User: An arginine on a helix stands out in this site on long-chain-fatty-acid--CoA ligase from Cupriavidus basilensis. How does my antibody Fv meet it?

Target: MDARGFVRILDRKKDMVLVSGFNVYPNEIEEVIARLAGVGECAVVGIADARSGEVVKAFIVRTPGGELTEEMVLLHCRESLAAYKVPKAIEFIAELPKSTVGKILRRHLHETQDQ

Starting design: VH: QVQLQQSGAELMKPGASVKISCKATGYTFSNHSIEWVKQRPGHGLEWIGEIYALNGDTHYNEKFKGKATFTADKSSNTAYMQLSSLTSEDSAVYYCARLSIRGGVYRFYWGQGTSVTVSS VL: DIKMTQSPSSMYASLGERVTITCKASQDVNNYLNWFQQKPGKSPKTLIYRGTNLLDGVPSRFSGSGSGQDYSLTISSLEYEDMGIYYCLQTASLTMTFGSGTKLEIK

This is the structural model for those sequences.
């Protein structure tokens, strides 16, 4: 891993998701999802889960005209990620909420119900 | 129904510290934030900062760094704000609030407020 | 930080009058702008979210308008229960900032 990759991991420590005691870094999952044809943008967060403590949720913006489905995303993730890193929830949205400097703000992402 | 129940009014001496609680009922902590807001007469509402209840991540308004410290206890669904080195400038009503976004609808749920009075 | 310039700081108006309160942001906030009403002794209450959207349960005489840096809250026909202090809040940056507030009094 180059110095930029190492620095990015350290810089993203605050966004870490703890799934059944395992560290999950949103950047890793976002990179996997971004490789799938039909994904325009994505953002990954942790959400509460009674069994695992936290689980992964992905918010996805489709490319224009695309018909990307949740099943297609999950299949892709299972091929590239350990099971505990695969999103338990996926929400397709029209655009990612961004700050005035272009960063995604967690406060603007939709909540998921506990189930 | 979602509610934020704050701890009661505090009468404090200068130099002391106080810890205000904000207990969530009607929901379980999720990927949302708890916001903290100060209100003094003549100064309106001031955002102090936020805590993400799940992992404890915090963001502070620079003005309040060193004054306010946020924590959360997932097991009790309670967020806390500690104010240190109290002065008369800290006499205010303090609110907690939750920003909830569901189906594109933004809603703030506010606690009832906690009055802190610092005697001179 | 984004500065929110709210006007007027106070005003008085007659029942049935149209009232407009403005907030100007120092930067484009992309409609991440909310309006709150606070009555004496009470917590703030959301009226408008995302610049223009009326929250369920808020009377239809309230409306929000604007985009970019310039936002307005309008009460089409003032009622006695509308007395209070009104605040805007931008949530577009990491540090959120309130407008200074507008105290609305009825003659």
């Amino acid at each position: 891993m180059d110095a930029r990759g190492f620095v990015r991991i350290l810089d993203r420590k605050k966004d870490m998701v703890l799934v059944s005691g395992f560290n999950v870094y949103p950047n890793e999952i976002e990179e996997v999802i971004a490789r799938l044809a039909g994904v325009g943008e994505c953002a990954v967060v942790g959400i509460a889960d009674a069994r695992s403590g936290e689980v992964v949720k992905a918010f996805i913006v489709r490319t224009p005209g695309g018909e990307l489905t949740e099943e297609m995303v999950l299949l892709h993730c299972r091929e590239s990620l350990a099971a505990y890193k695969v999103p338990k929830a996926i929400e397709f949205i029209a655009e990612l909420p961004k700050s005035t400097v272009g960063k995604i703000l967690r406060r603007h992402l939709h909540e998921t119900q506990d189930q | 129904q979602v509610q934020l129940q704050q701890s009661g009014a505090e009468l404090m001496k200068p130099g002391a510290s106080v810890k205000i609680s904000c207990k969530a009922t009607g929901y379980t902590f999720s990927n949302h934030s708890i916001e903290w807001v100060k209100q003094r007469p003549g100064h309106g509402l001031e955002w102090i900062g936020e805590i993400y209840a799940l992992n404890g991540d915090t963001h502070y308004n620079e003005k309040f760094k060193g004054k306010a410290t946020f924590t959360a206890d997932k097991s009790s669904n309670t967020a806390y704000m500690q104010l240190s080195s109290l002065t008369s400038e800290d006499s205010a009503v303090y609110y907690c609030a939750r920003l909830s976004i569901r189906g594109g609808v933004y809603r703030f749920y506010w606690g009832q407020g906690t009055s802190v009075t610092v005697s001179s | 930080d984004i500065k929110m310039t709210q006007s007027p700081s106070s005003m008085y108006a007659s029942l049935g009058e149209r009232v407009t309160i403005t907030c100007k942001a120092s930067q484009d906030v992309n409609n991440y702008l909310n309006w709150f009403q606070q009555k004496p002794g009470k917590s703030p209450k959301t009226l408008i979210y995302r610049g223009t959207n009326l929250l369920d349960g808020v009377p239809s005489r309230f409306s929000g308008s604007g985009s970019g840096q310039d936002y307005s809250l309008t009460i089409s026909s003032l009622e006695y229960e509308d007395m209070g202090i009104y605040y805007c809040l931008q949530t577009a940056s990491l540090t959120m900032t309130f407008g200074s507030g507008t105290k609305l009094e009825i003659k």

Advisor: All structures and outcomes here are model predictions, with no experiment behind them. Numbering each chain sequentially, that residue is target Arg107. It forms a salt bridge with heavy Glu50, lies against heavy Leu99 and light Met96, and hydrogen-bonds to the light CDR3 backbone. Elsewhere, heavy Leu54 covers target Ile47, Ala48 and Glu54. Each step is compared with the parent, the best design so far.

User: Is the Fv a worse binder after light A92L?

Advisor: No, it is predicted to bind about the same. This CDR3 position trades a backbone-to-backbone hydrogen bond with target Thr100 for packing against that residue, and heavy-chain contacts shift too. Gains and losses may cancel, and the parent stays.

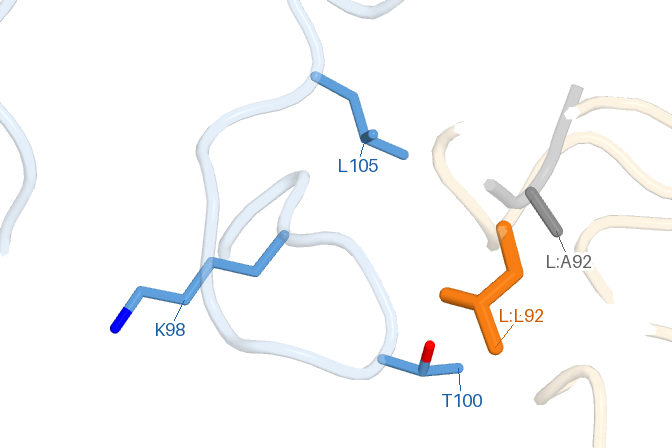
Light A92L beside target Lys98, Thr100 and Leu105, with the old side chain gray, the new one orange and target residues blue. Each close-up shows one of several predicted models, with close polar atoms joined by dashes; the text goes by what most predictions agree on, which may be fewer bonds.

User: Is a variant with heavy N31V, heavy L54M and light T91Q stronger or weaker than the parent?

Advisor: Weaker, by prediction. In the parent, heavy Asn31 in CDR1 and Leu54 in CDR2 both lean on target Ile47, while the backbone of light Thr91 bonds to target Arg107 and His108. The variant cannot be placed reliably, so its contacts are unknown and no single substitution takes the blame.

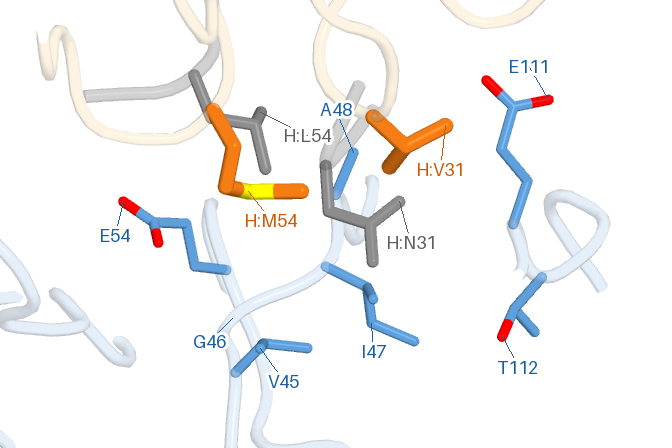
Heavy L54M and N31V, overlaid on the parent's pose, near target Ile47, Ala48 and Glu54.

User: Judge heavy S33Y with heavy Y52F: does binding drop?

Advisor: No, predicted binding climbs. Heavy Ser33 in CDR1 only grazes target Arg107, whereas tyrosine lies against target Arg107 and His110 and bonds through its backbone to Glu111. In CDR2, heavy Phe52 rests on target His110, giving up the old tyrosine's contact with Arg106 and bond to the Arg107 backbone. Heavy Glu35 gains a salt bridge to target Arg107, and heavy Asp57 loses its bridge to Arg106. The new CDR1 ring plausibly fills space that serine leaves empty, but the credit belongs to the pair. Both carry forward.

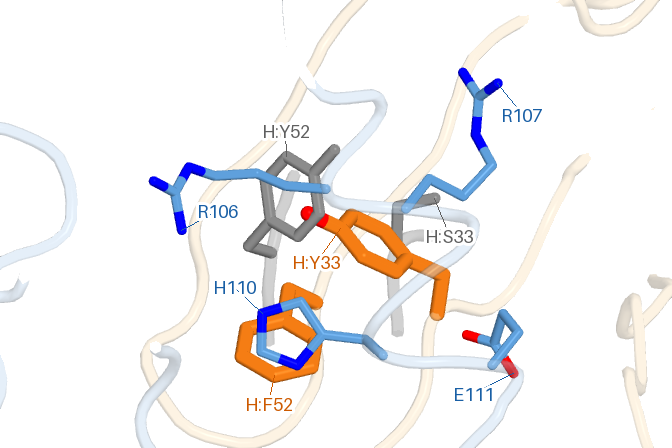
Heavy S33Y and Y52F with target Arg106, Arg107, His110 and Glu111.

User: Should I expect heavy H32E plus heavy R98S to leave binding intact, or change it?

Advisor: Expect a change for the worse. Heavy His32 in CDR1 hydrogen-bonds to target Glu111 and the His110 backbone, and heavy Arg98 in CDR3 forms a salt bridge with that glutamate. Afterwards, heavy Glu32 turns to target Thr112, and heavy Ser98 has no lasting contact. Removing a positive charge and adding a negative one near an acidic residue probably costs binding, though the effects are not separated. Neither is kept.

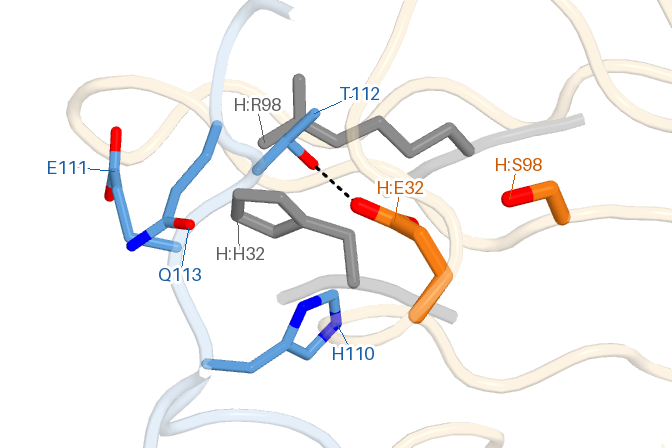
Heavy H32E and R98S with target His110, Glu111 and Thr112.

User: Thinking about heavy Y27T, heavy Y33D and light M96Q. Worth it?

Advisor: Probably not; binding is predicted to fall sharply. Heavy Tyr27 in CDR1 only brushes target Gln115, but heavy Tyr33 and light Met96 both press on target Arg107. Stripping that packing may be the cause, though the variant has no trustworthy pose to confirm it.

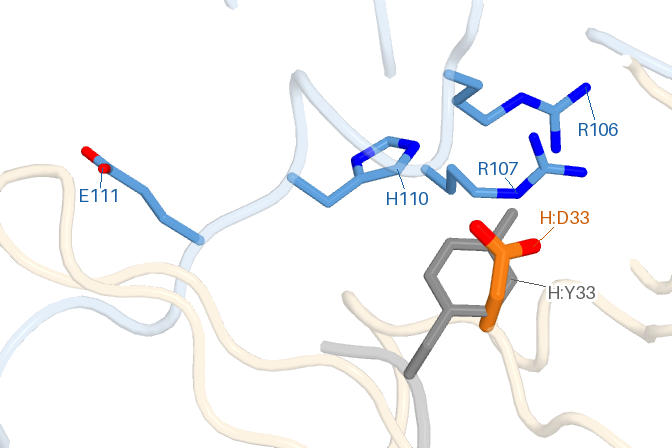
Heavy Y33D with target Arg107, His110 and Glu111.

User: Does heavy I34L make a worse binder than the parent?

Advisor: No, computed binding is about the same. Neither isoleucine nor leucine keeps contact with the target from this CDR1 position, which may explain why reshaping the hydrophobic side chain matters little. Isoleucine stays.

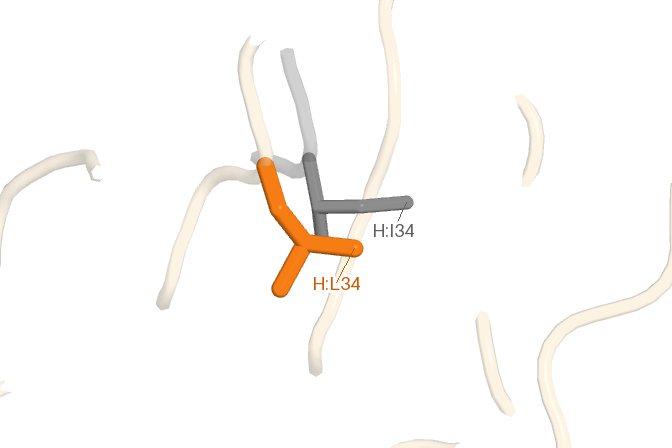
Heavy I34L, with no target residue near enough to draw.

User: Is the heavy S100N variant stronger or weaker?

Advisor: Neither; it is modelled about on par with the parent. Serine and asparagine, both small and polar, just skim target Glu111 from CDR3. Elsewhere, light Thr91 gains a hydrogen bond to target His108, and heavy Glu50 loses packing against target Arg107. The parent is unchanged.

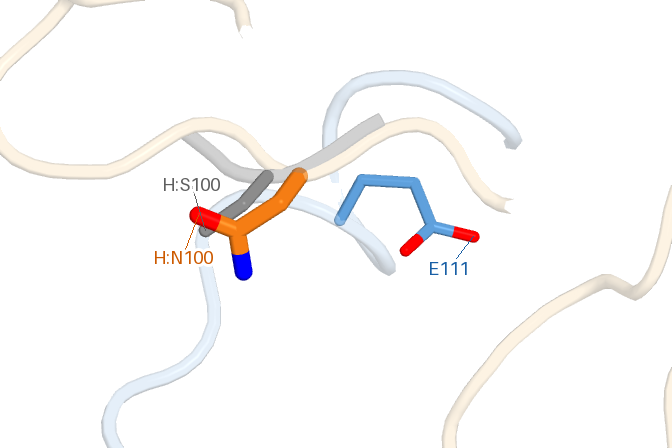
Heavy S100N beside target Glu111.

User: Judge heavy N55Y, heavy S100H and light A92Q together: does binding drop?

Advisor: Yes, it drops steeply in the prediction. The original residues hardly reach the target: heavy Asn55 in CDR2 is near target Arg12, heavy Ser100 near Glu111, and light Ala92 near Ser99, Thr100 and Leu105. Every replacement is larger, so crowding is possible, but without a dependable pose the contacts offer no explanation.

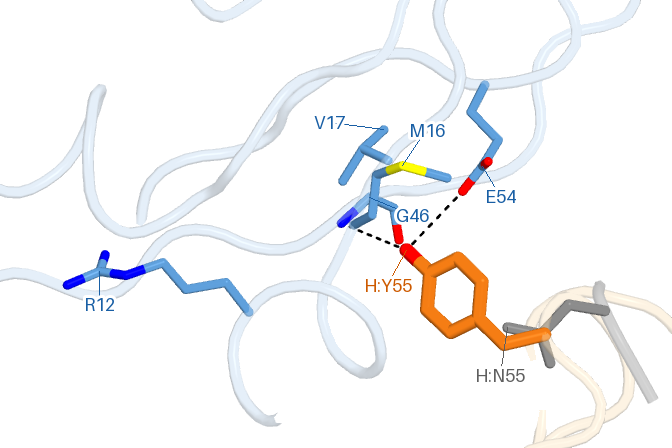
Heavy N55Y with target Arg12, Met16, Val17 and Glu54.

User: Would heavy N31D, Y33G and R102V leave binding intact, or change it?

Advisor: They are predicted to change it, much for the worse. In the parent, heavy Asn31 bonds to the backbone of target Ala48, heavy Tyr33 covers target Arg107 and His110, and heavy Arg102 in CDR3 touches target Gln115. Glycine removes the ring entirely, and the other substitutions make the binder more negative. Any of these could contribute, since the variant's placement is uncertain.

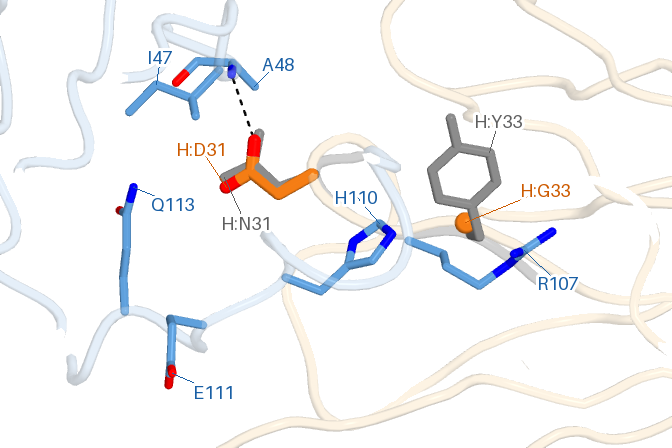
Heavy N31D and Y33G with target Ile47, Ala48, Arg107 and His110.

User: Thinking about light T91H. Worth it?

Advisor: Probably, yes. A large gain in binding is predicted. Threonine at this CDR3 position bonds to target His108 only through its backbone. Histidine keeps that bond, adds a backbone bond to target Arg107, and uses its side chain to pack against and hydrogen-bond with His108. A ring with polar nitrogens seems well suited here, outweighing losses that include the bond from heavy Tyr106 to target His108 and the heavy Glu35 salt bridge. This becomes the parent.

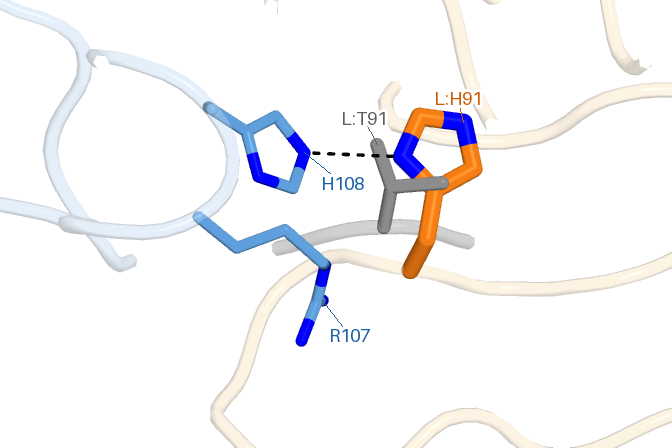
Light T91H with target Arg107 and His108.

User: Is the Fv a worse binder after heavy S30A, heavy E50D and light A92L?

Advisor: No, it is predicted to bind better. Heavy position 30 in CDR1 still scarcely meets target Ala48, and the shorter heavy Asp50 in CDR2 retains the salt bridge to target Arg107. Light Leu92 settles against target Ser99 and Leu105, which alanine only grazes, while light Asn30 and Tyr32 gain bonds to the backbone of target Lys98. Some packing on target His108 and His110 is lost. A closer light-chain fit may help, but A92L alone is neutral in the starting design, so it cannot claim the gain. All three carry forward.

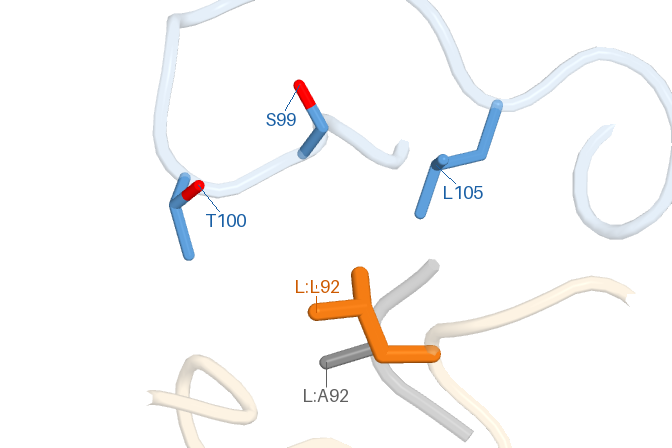
Light A92L with target Ser99, Thr100 and Leu105.

User: Is the heavy N31W variant stronger or weaker than this parent?

Advisor: Much weaker, by prediction. Tryptophan preserves the asparagine's contact with target Ile47 and a bond to the Ala48 backbone, and adds packing on Ala48 and Gln113. Heavy Thr28 and His32 stop packing against target Gln115, but the contacts do not explain so large a fall. Asparagine stays.

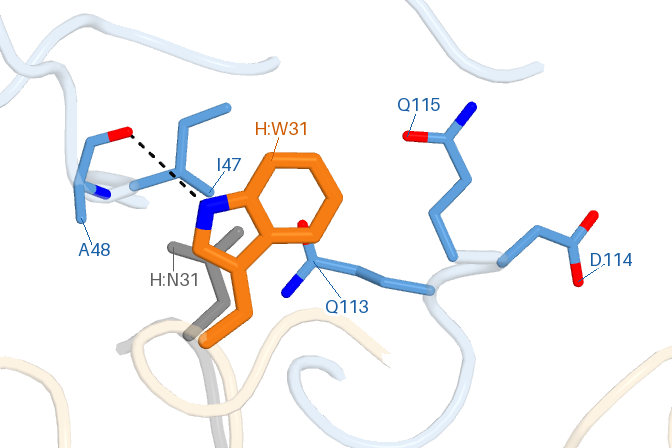
Heavy N31W with target Ile47, Ala48, Gln113 and Gln115.

User: Judge heavy F52L: does binding drop?

Advisor: No, modelled binding holds steady. Leucine rests on target His110 as phenylalanine does, suggesting that this contact needs no aromatic ring. Heavy Tyr33 gains some packing while heavy CDR3 loses some. The parent keeps phenylalanine.

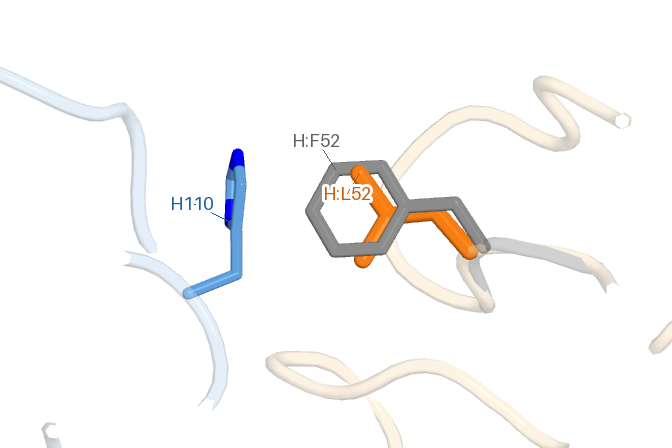
Heavy F52L beside target His110.

User: Should I expect heavy G26E, heavy Y33F and light L92F to leave binding intact, or change it?

Advisor: Expect a large change for the worse. In the parent, heavy Gly26 in CDR1 makes no stable target contact, heavy Tyr33 engages target Arg107 and Glu111, and light Leu92 fits against target Ser99 and Leu105. No convincing pose emerges for the variant, so lost glycine flexibility, the missing hydroxyl and extra light-chain bulk all remain possible causes.

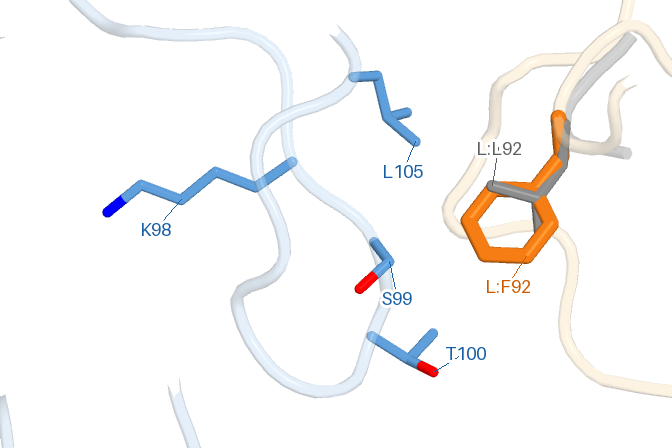
Light L92F with target Lys98, Ser99, Thr100 and Leu105.

User: Thinking about heavy L54W. Worth it?

Advisor: Probably not; binding is predicted to fall. Like leucine, tryptophan touches target Ala48 and Glu54, but it leaves Ile47 and reaches Gly53. The smaller, branched leucine probably fits the hydrophobic isoleucine better, and it stays.

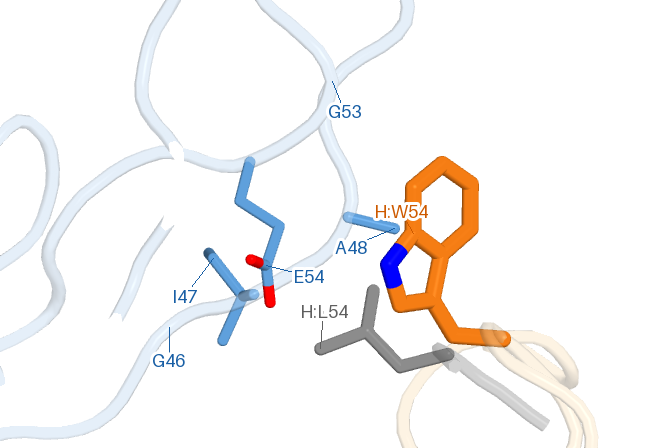
Heavy L54W with target Ile47, Ala48, Gly53 and Glu54.

User: Which design comes out best overall?

Advisor: The one carrying heavy S30A, S33Y, E50D and Y52F with light T91H and A92L. It is predicted to bind far better than the start, and its interface is modelled with confidence.

Final design: VH: QVQLQQSGAELMKPGASVKISCKATGYTFANHYIEWVKQRPGHGLEWIGDIFALNGDTHYNEKFKGKATFTADKSSNTAYMQLSSLTSEDSAVYYCARLSIRGGVYRFYWGQGTSVTVSS VL: DIKMTQSPSSMYASLGERVTITCKASQDVNNYLNWFQQKPGKSPKTLIYRGTNLLDGVPSRFSGSGSGQDYSLTISSLEYEDMGIYYCLQHLSLTMTFGSGTKLEIK

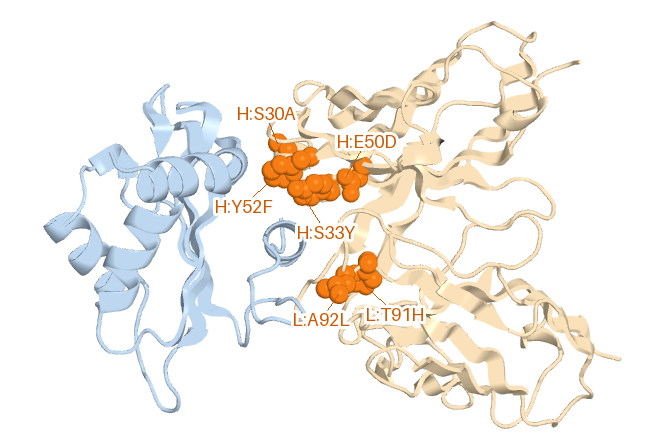
The whole final complex, with the target pale blue, the binder pale orange and side chains that differ from the start as orange spheres.

User: What does this target want from a binder?

Advisor: The predictions favor surrounding target Arg107 with acidic side chains, heavy Glu35 and Asp50, and the ring of heavy Tyr33. For target His108 they favor histidine at light 91, the clearest gain from a single substitution. Target Glu111 suits a hydrogen-bonding partner and a positive charge, supplied by heavy His32 and Arg98.

Around that core, they favor moderately sized hydrophobic residues: leucine at heavy 54 against target Ile47, phenylalanine or leucine at heavy 52 against target His110 and, less certainly, leucine at light 92 against target Leu105.

They argue against tryptophan at heavy 31 or 54, even where it makes new contacts. They also discourage replacing heavy Tyr33 or removing the partners of target Glu111, although that evidence comes only from combined substitutions.